Side-chain swaps in a minibinder against a viral gamma-glutamylcyclotransferase

Target, gamma-glutamylcyclotransferase from Betaentomopoxvirus (possibly one domain of the protein): MYKYYFGYGANQNINYLIKRYNNYNFINYKIGIILNYSFKLCYSEIIDSVISTVVRDNNNIIYGVLYEISNEMLHLFDKQEHIDKNVYKRIKLPVIILSEEKIVEAYVYQAINDKDTRMASNFYIYKNIILDAVNNILDYPLWYKKYINYKFQDYYDNSNFYHNNLRT

Starting design, a minibinder of 87 residues: SLSKEEKNWIRALVKLLLGKEVSVEKVKEVRERLKEIKDIAMFNAVARNLEDYIDEAEDPDSEEIKELRELLEEMREDIKKLKEEEN

Modelled complex:
Amino acid sequence: MYKYYFGYGANQNINYLIKRYNNYNFINYKIGIILNYSFKLCYSEIIDSVISTVVRDNNNIIYGVLYEISNEMLHLFDKQEHIDKNVYKRIKLPVIILSEEKIVEAYVYQAINDKDTRMASNFYIYKNIILDAVNNILDYPLWYKKYINYKFQDYYDNSNFYHNNLRT
Amino acid sequence: SLSKEEKNWIRALVKLLLGKEVSVEKVKEVRERLKEIKDIAMFNAVARNLEDYIDEAEDPDSEEIKELRELLEEMREDIKKLKEEEN
Repeated sequence: MYKYYFGYGANQNINYLIKRYNNYNFINYKIGIILNYSFKLCYSEIIDSVISTVVRDNNNIIYGVLYEISNEMLHLFDKQEHIDKNVYKRIKLPVIILSEEKIVEAYVYQAINDKDTRMASNFYIYKNIILDAVNNILDYPLWYKKYINYKFQDYYDNSNFYHNNLRT
Repeated sequence: SLSKEEKNWIRALVKLLLGKEVSVEKVKEVRERLKEIKDIAMFNAVARNLEDYIDEAEDPDSEEIKELRELLEEMREDIKKLKEEEN
């Protein structure tokens, strides 16, 4: 039996997913939204990386790419999202499928700790993977493309990387 | 699960979120439903998509675009009022 999975970070990028998992089934995606959540960047000390998450926000929505995946694929995502190390937790959220006028429950990965704002060396590669997807998804509105671009710029501008002892 | 009424208006909402079939009449219909259900995130999303549609219009001074701009301002006031009711 297949499950719904909602990708809002790097996993919005179909080519990235196909390359990472060697699996062409990801081309059978749909576009959806989650209400009352917003996109947020944070740093994970556990994997020394900038990562993305969803946070509760009554004024906002988040766009993403919805995939139908097997239980086997779900277990692979759990491993890659470092569930066992408490980087992410897997939750279920209602997703409105824009092409089908219906709502489904989908698995979403949410960062357990979303408060660290440090910079990491993976930032530009991570940013490029996400923005490559976001800027080229036709069903994403212009305001959302601008908003996600801004979130990356804002993270770069407000990171404490150059103001902390990292220079020494 | 969704009722038939909820499914019908979700269809109208989705079309506005995709920038398809935007008209004064459709925006008014969706606005009245959003005022009833009082979902601020959904209302904001519609308002943001309507703003994009208006900003990308070929004739920003047409009567239709002027009326849509007035509706957008009214929807922004609706959202402000809803936020105040939550406090």

The site on the target included strand residues I33, L35, I61, Y63, I96 and E101, loop residues N36, N58 to N60, L98 and D139 to P141, and helix residues L142, W143 and K146. In the starting design, the binder's first helix lay against target L98, E101 and D139. Its third helix ran from target L35 and the N58 to N60 loop across I61 to W143. All structures and outcomes here were computed, and none was confirmed by experiment. Each variant was made from, and compared with, the best design so far. Swaps always refer to binder residues.

1. A41H and N49W, both in the third helix, were predicted to be severely damaging. Binder A41 had sat against target N36 and N60, with a backbone hydrogen bond to N58, while binder N49 had contacted P141 and hydrogen-bonded to W143. The variant could not be placed reliably on the target. Both swaps put rings where smaller side chains had lain close to the surface, so crowding was a plausible cause, at either position or both.

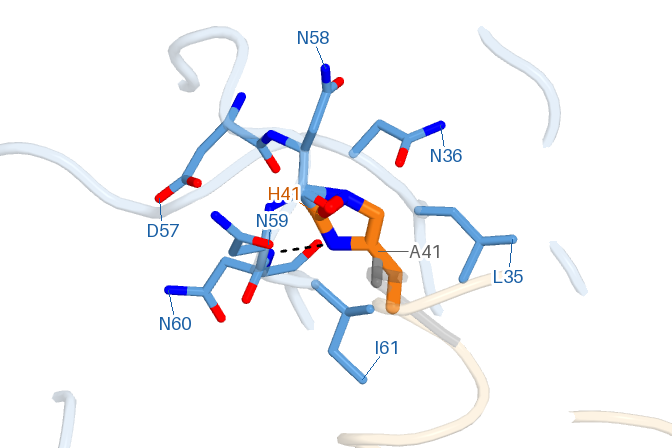
A41H near target N36, N58, N59 and N60, with the old side chain in gray, the new one in orange and target residues in blue. The close-ups each come from a single predicted structure, whose polar contacts are dashed; the text follows the consensus of the predictions, so the two can differ.

2. The combination of V14M, L17E and R48M was predicted to be damaging. In the first helix, V14 had rested on target L98, and L17 had grazed I33, Y63 and L98. In the third, R48 had hydrogen-bonded to target N60 and lain along W143. No dependable binding geometry emerged for the variant. Glutamate may have been a poor match for the largely nonpolar patch near position 17, and methionine could not reproduce arginine's hydrogen bond, but the effects were not separated.

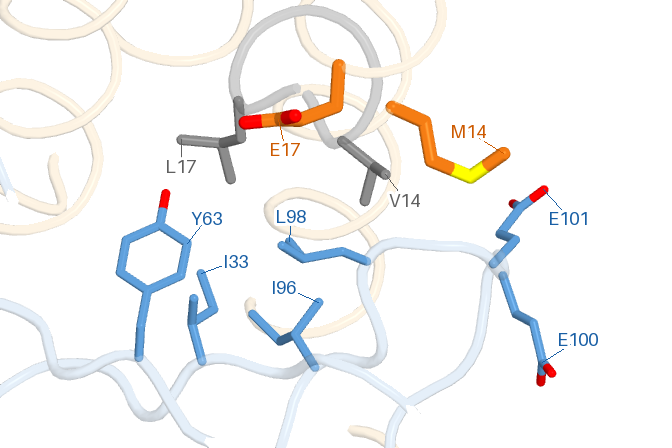
V14M and L17E with target I33, Y63, I96, L98 and E101.

3. V14M, A41N and N49M together were predicted to be highly damaging. The original binder residues had met target L98, the N58 to N60 loop, and P141 and W143, respectively, and the new arrangement was too uncertain to describe. As in variant 1, position 41 had grown and position 49 had traded its amide for a larger, more hydrophobic group. Either change might have prevented the third helix from seating, and a contribution from M14 remained possible.

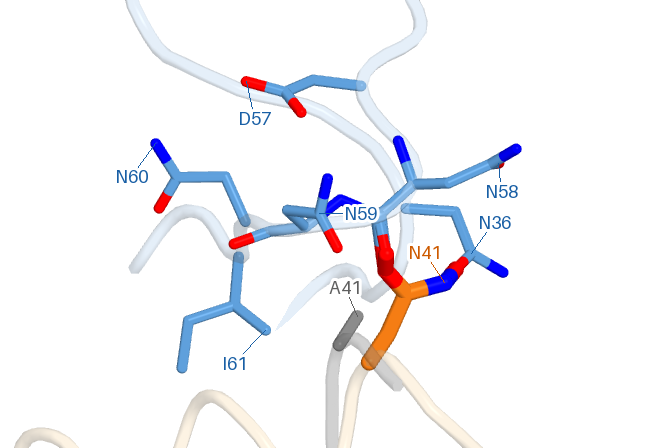
A41N beside target N36 and the stretch from D57 to I61.

4. Swapping in L18R, R48F and N49E was predicted to be strongly damaging. Binder L18 had contacted target L98 and D139, and R48 and N49 had hydrogen-bonded to N60 and W143, respectively. The model found no trustworthy placement. Arginine might in principle have paired with D139, but it also brought a charge toward nonpolar L98. Phenylalanine had no hydrogen-bonding group, and glutamate may have been costly to bury beside P141 and W143.

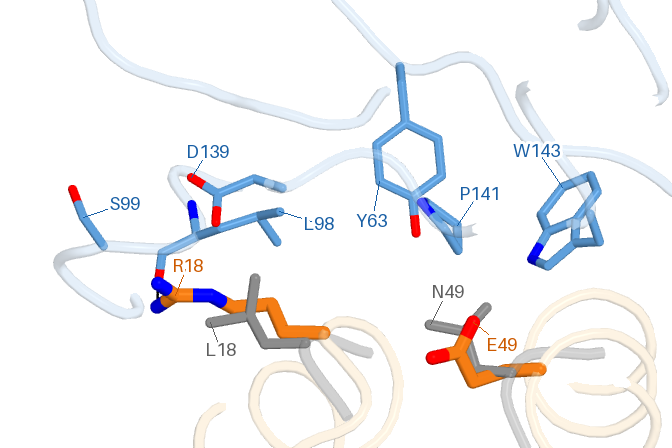
L18R and N49E with target Y63, L98, D139, P141 and W143.

5. For M42Q with K83A, the predicted effect was severely damaging. M42, in the third helix, had covered target L35, whereas K83, in the fourth, had only brushed N59. How the variant would sit on the target was unresolved. Replacing a hydrophobic partner of L35 with a polar amide seemed the likelier cause, although neither swap was tested alone.

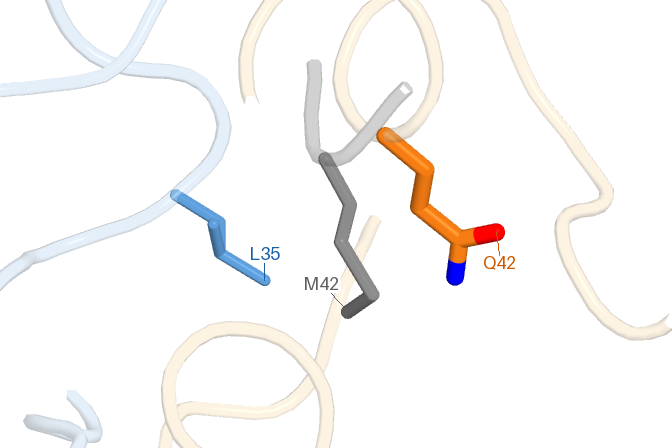
M42Q next to target L35, with the variant laid onto the earlier design's pose.

6. L2Q, I10H and K15G, in the opening loop and first helix, were predicted to be damaging. H10 still lay against target E101, as I10 had, but positions 2 and 15 lost their faint contacts with I103 and E101. Binder R11 lost its packing and salt bridge with E101, and L18 left D139. These losses apparently outweighed the gains: a backbone hydrogen bond from binder L17 to target Y63, a salt bridge from K20 to D139, and packing of N49 against W143. Glycine may also have loosened the first helix.

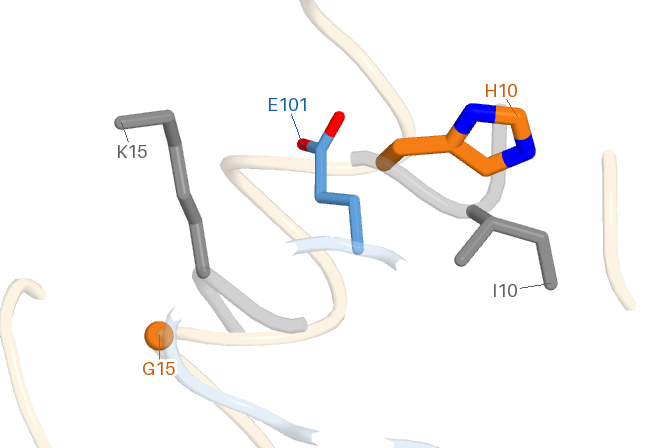
I10H and K15G near target E101.

7. The chemically conservative set V14I, L18M and E86D was predicted to be damaging. Binder V14 and L18 had shared target L98, with L18 also reaching D139, and E86 in the fourth helix had made glancing contact with N58. The variant had no well-defined docking position, and the earlier contacts did not explain why. The first helix may have depended on side-chain shape as well as hydrophobicity.

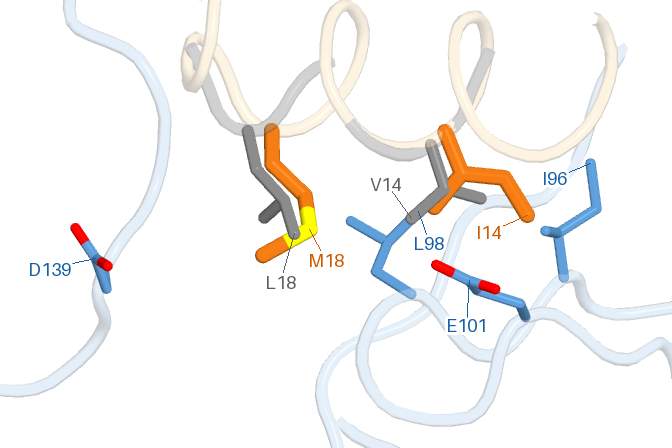
V14I and L18M with target I96, L98, E101 and D139.

8. I37S with K83E was predicted to be tolerated, scarcely differing from the starting design, which remained the best design so far. Position 37, in the second helix, made no consistent contact with the target as either residue. E83 skimmed target N59 just as K83 had. The charge reversal probably mattered little because both side chains remained at the rim of the interface.

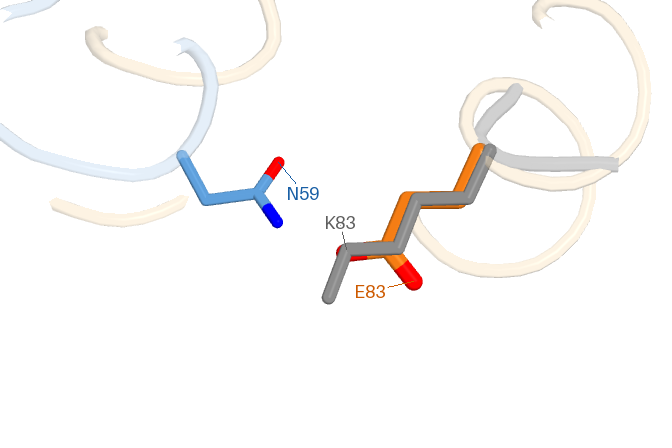
K83E beside target N59.

9. L2E, V14I and D52P were jointly predicted to be very damaging. Binder L2 had been marginally in contact with target I103, and V14 had met L98. D52, in the third helix, had lain against W143 and hydrogen-bonded to the backbone of L142 and W143, an arrangement well suited to a carboxylate at the start of a target helix. No reliable complex was obtained. Proline could not make those bonds and might have bent the binder helix, although V14I had also been part of damaging variant 7.

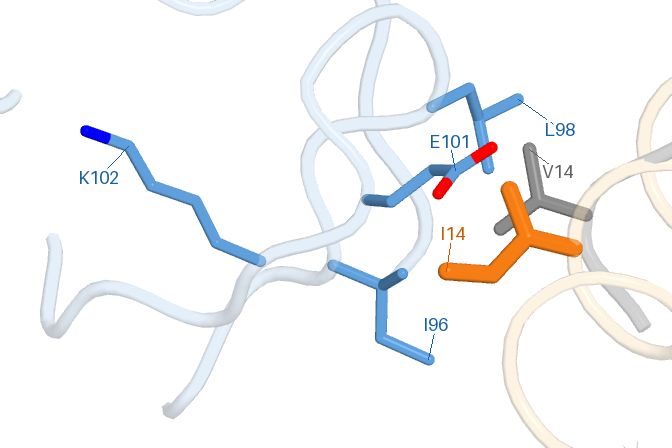
V14I with target I96, L98, E101 and K102.

10. V14F with R48H was predicted to be advantageous, and this variant became the best design so far. Where valine had reached only target L98, F14 spread across I96, L98 and E101. H48 stayed against W143 but lacked arginine's hydrogen bond to N60. Binder L17 gained packing with L98 and a backbone hydrogen bond to Y63, and K20 formed a salt bridge with D139. Meanwhile L18 left D139, and A41 lost its contact with N36 and its bond to N58. A broad aromatic ring may have covered the patch better than valine, methionine or isoleucine, but the gain belonged to the pair of swaps.

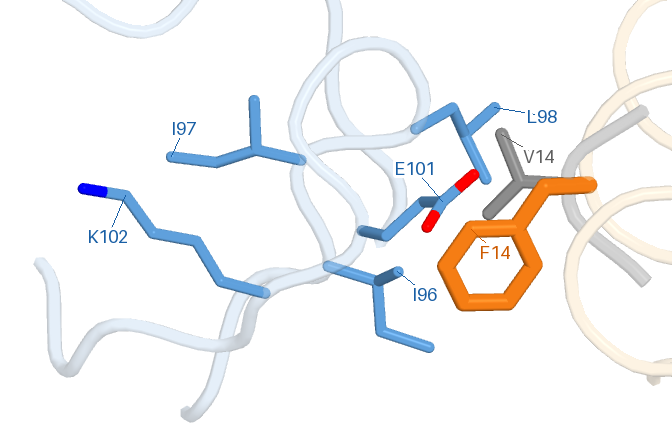
V14F with target I96, I97, L98, E101 and K102.

11. Adding R11S, A41R and D52S was predicted to be severely damaging. In the best design so far, binder R11 formed a salt bridge with target E101, and A41 sat against N60. D52 contacted L142 and W143, bonded to the W143 backbone and paired with K146. The variant's position on the target could not be established. The serines removed the charges needed for those salt bridges, and arginine was probably too large for position 41.

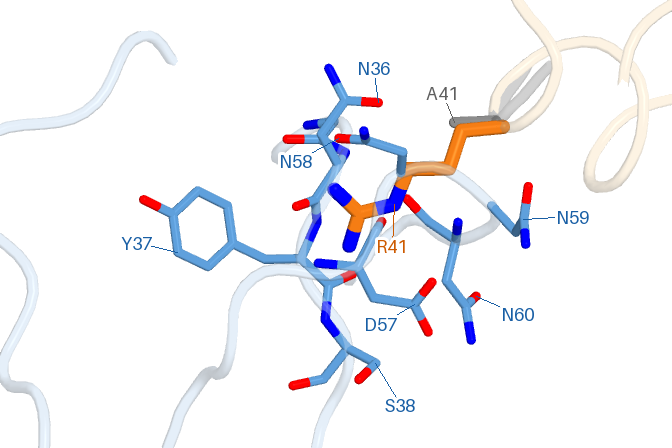
A41R among target L35 to S38 and D57 to N60, with the variant laid onto the earlier design's pose.

12. The pair D39N and K83Q was predicted to be advantageous and was carried forward. In the loop before the third helix, N39 lightly contacted target L35 and N36, where D39 had grazed only L35. Q83 hydrogen-bonded to target N59, which lysine and glutamate had merely brushed. Binder A41 regained its backbone bond to N58, while E56 lost contact with L142. Neutral amides, which can both donate and accept hydrogen bonds, may have suited this asparagine-rich surface, though the share of each swap was unknown.

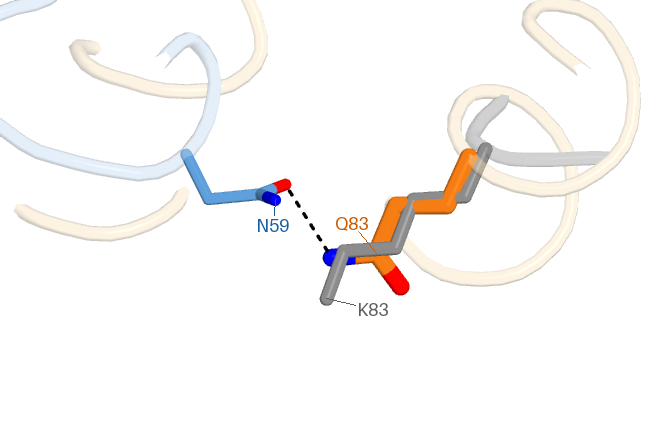
K83Q beside target N59.

13. A41L and A45M, one turn apart in the third helix, were predicted to be highly damaging. Binder A41 had lain against target N60 and bonded to the N58 backbone, and A45 had rested on I61. The larger side chains left the variant without a credible docking position. Histidine, asparagine, arginine and leucine at position 41 had now each appeared in a strongly damaging variant. Although other swaps always accompanied them, their differing chemistry suggested a shared problem of size.

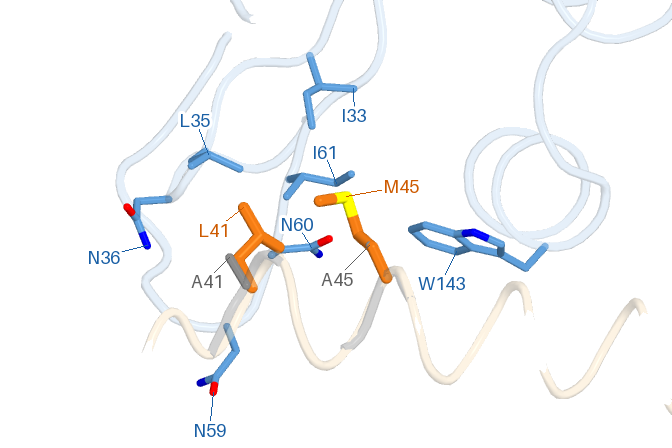
A41L and A45M with target I33, L35, N36, N59, N60, I61 and W143, with the variant laid onto the earlier design's pose.

14. H48R, N49S and L50V, consecutive in the third helix, were predicted to be advantageous, giving a new best design so far. The restored R48 recovered its hydrogen bond to target N60 and remained against W143. S49 kept the hydrogen bond to W143 but gave up asparagine's packing with P141. Position 50 had no persistent target contact before or after, and binder E56 returned to L142. A small polar residue at 49 may have let the helix sit closely, consistent with the damaging variants that carried tryptophan, methionine or glutamate there. The swaps were not assessed individually.

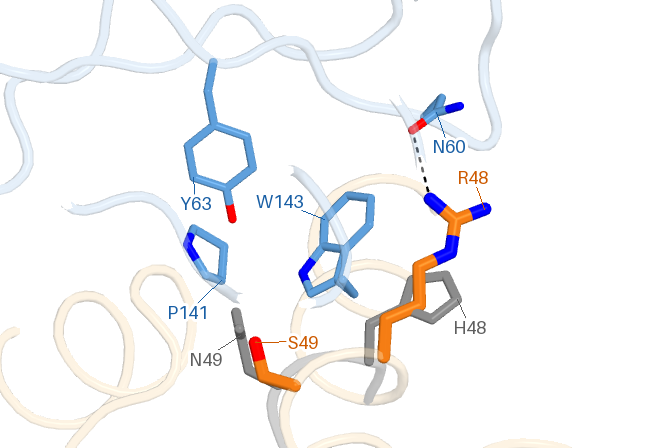
N49S and H48R with target N60, Y63, P141 and W143.

15. L18A, D52E and E56W were predicted to be strongly damaging. Binder L18 had rested on target L98, whereas A18 only skimmed Y63, L98 and P141. E52 kept the contacts with L142 and W143 and the salt bridge to K146, but lost aspartate's hydrogen bond to the W143 backbone. W56 contacted L142, as glutamate had. New packing of binder R11 against E101 and L17 against I33 did not compensate. Alanine was probably too short to cover L98, and glutamate perhaps too long to align with the target backbone.

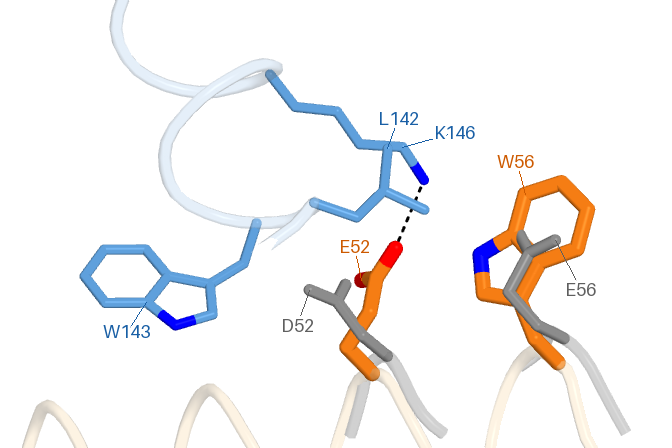
D52E and E56W with target L142, W143 and K146.

Variant 14 was the best design overall. It differed from the start by V14F, D39N, N49S, L50V and K83Q, with position 48 back at arginine. It had a confidently modelled interface and was predicted to be strongly advantageous relative to the starting design.

Final design: SLSKEEKNWIRALFKLLLGKEVSVEKVKEVRERLKEIKNIAMFNAVARSVEDYIDEAEDPDSEEIKELRELLEEMREDIKKLQEEEN

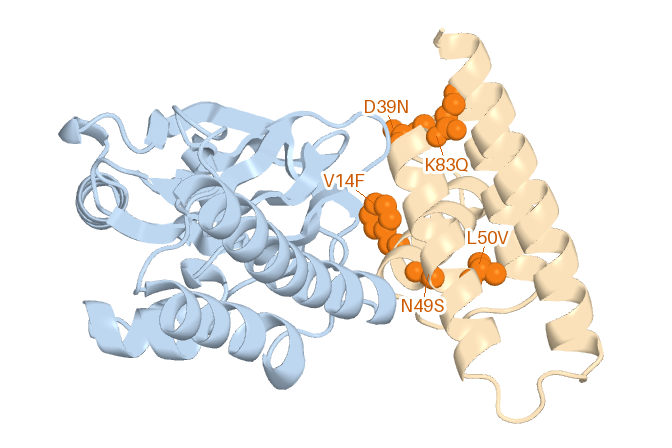
The whole final complex, with the target in pale blue, the binder in pale orange and the side chains that differ from the start as orange spheres.

Because swaps always came in groups, the preferences at single positions were inferences. In the first helix, the predictions favored an aromatic F14 over target I96, L98 and E101, with L18 also covering L98 and L17 placing its backbone by Y63. Binder R11 and K20 flanked this patch with positive charges for target E101 and D139.

In the third helix, the predictions favored alanine at 41 and 45, close to target N60 and I61, and a hydrophobic M42 against L35. Around target W143, they favored R48, which also reached N60, a small hydrogen-bonding residue at 49, and aspartate at 52 to engage both the backbone and K146. Neutral amides at 44 and 83 supplied hydrogen bonds to target N59. The predictions argued against added bulk at 41, 45 and 49, charged or shortened side chains near target L98, a polar residue at 42, and loss of the R11 salt bridge or the D52 backbone bond.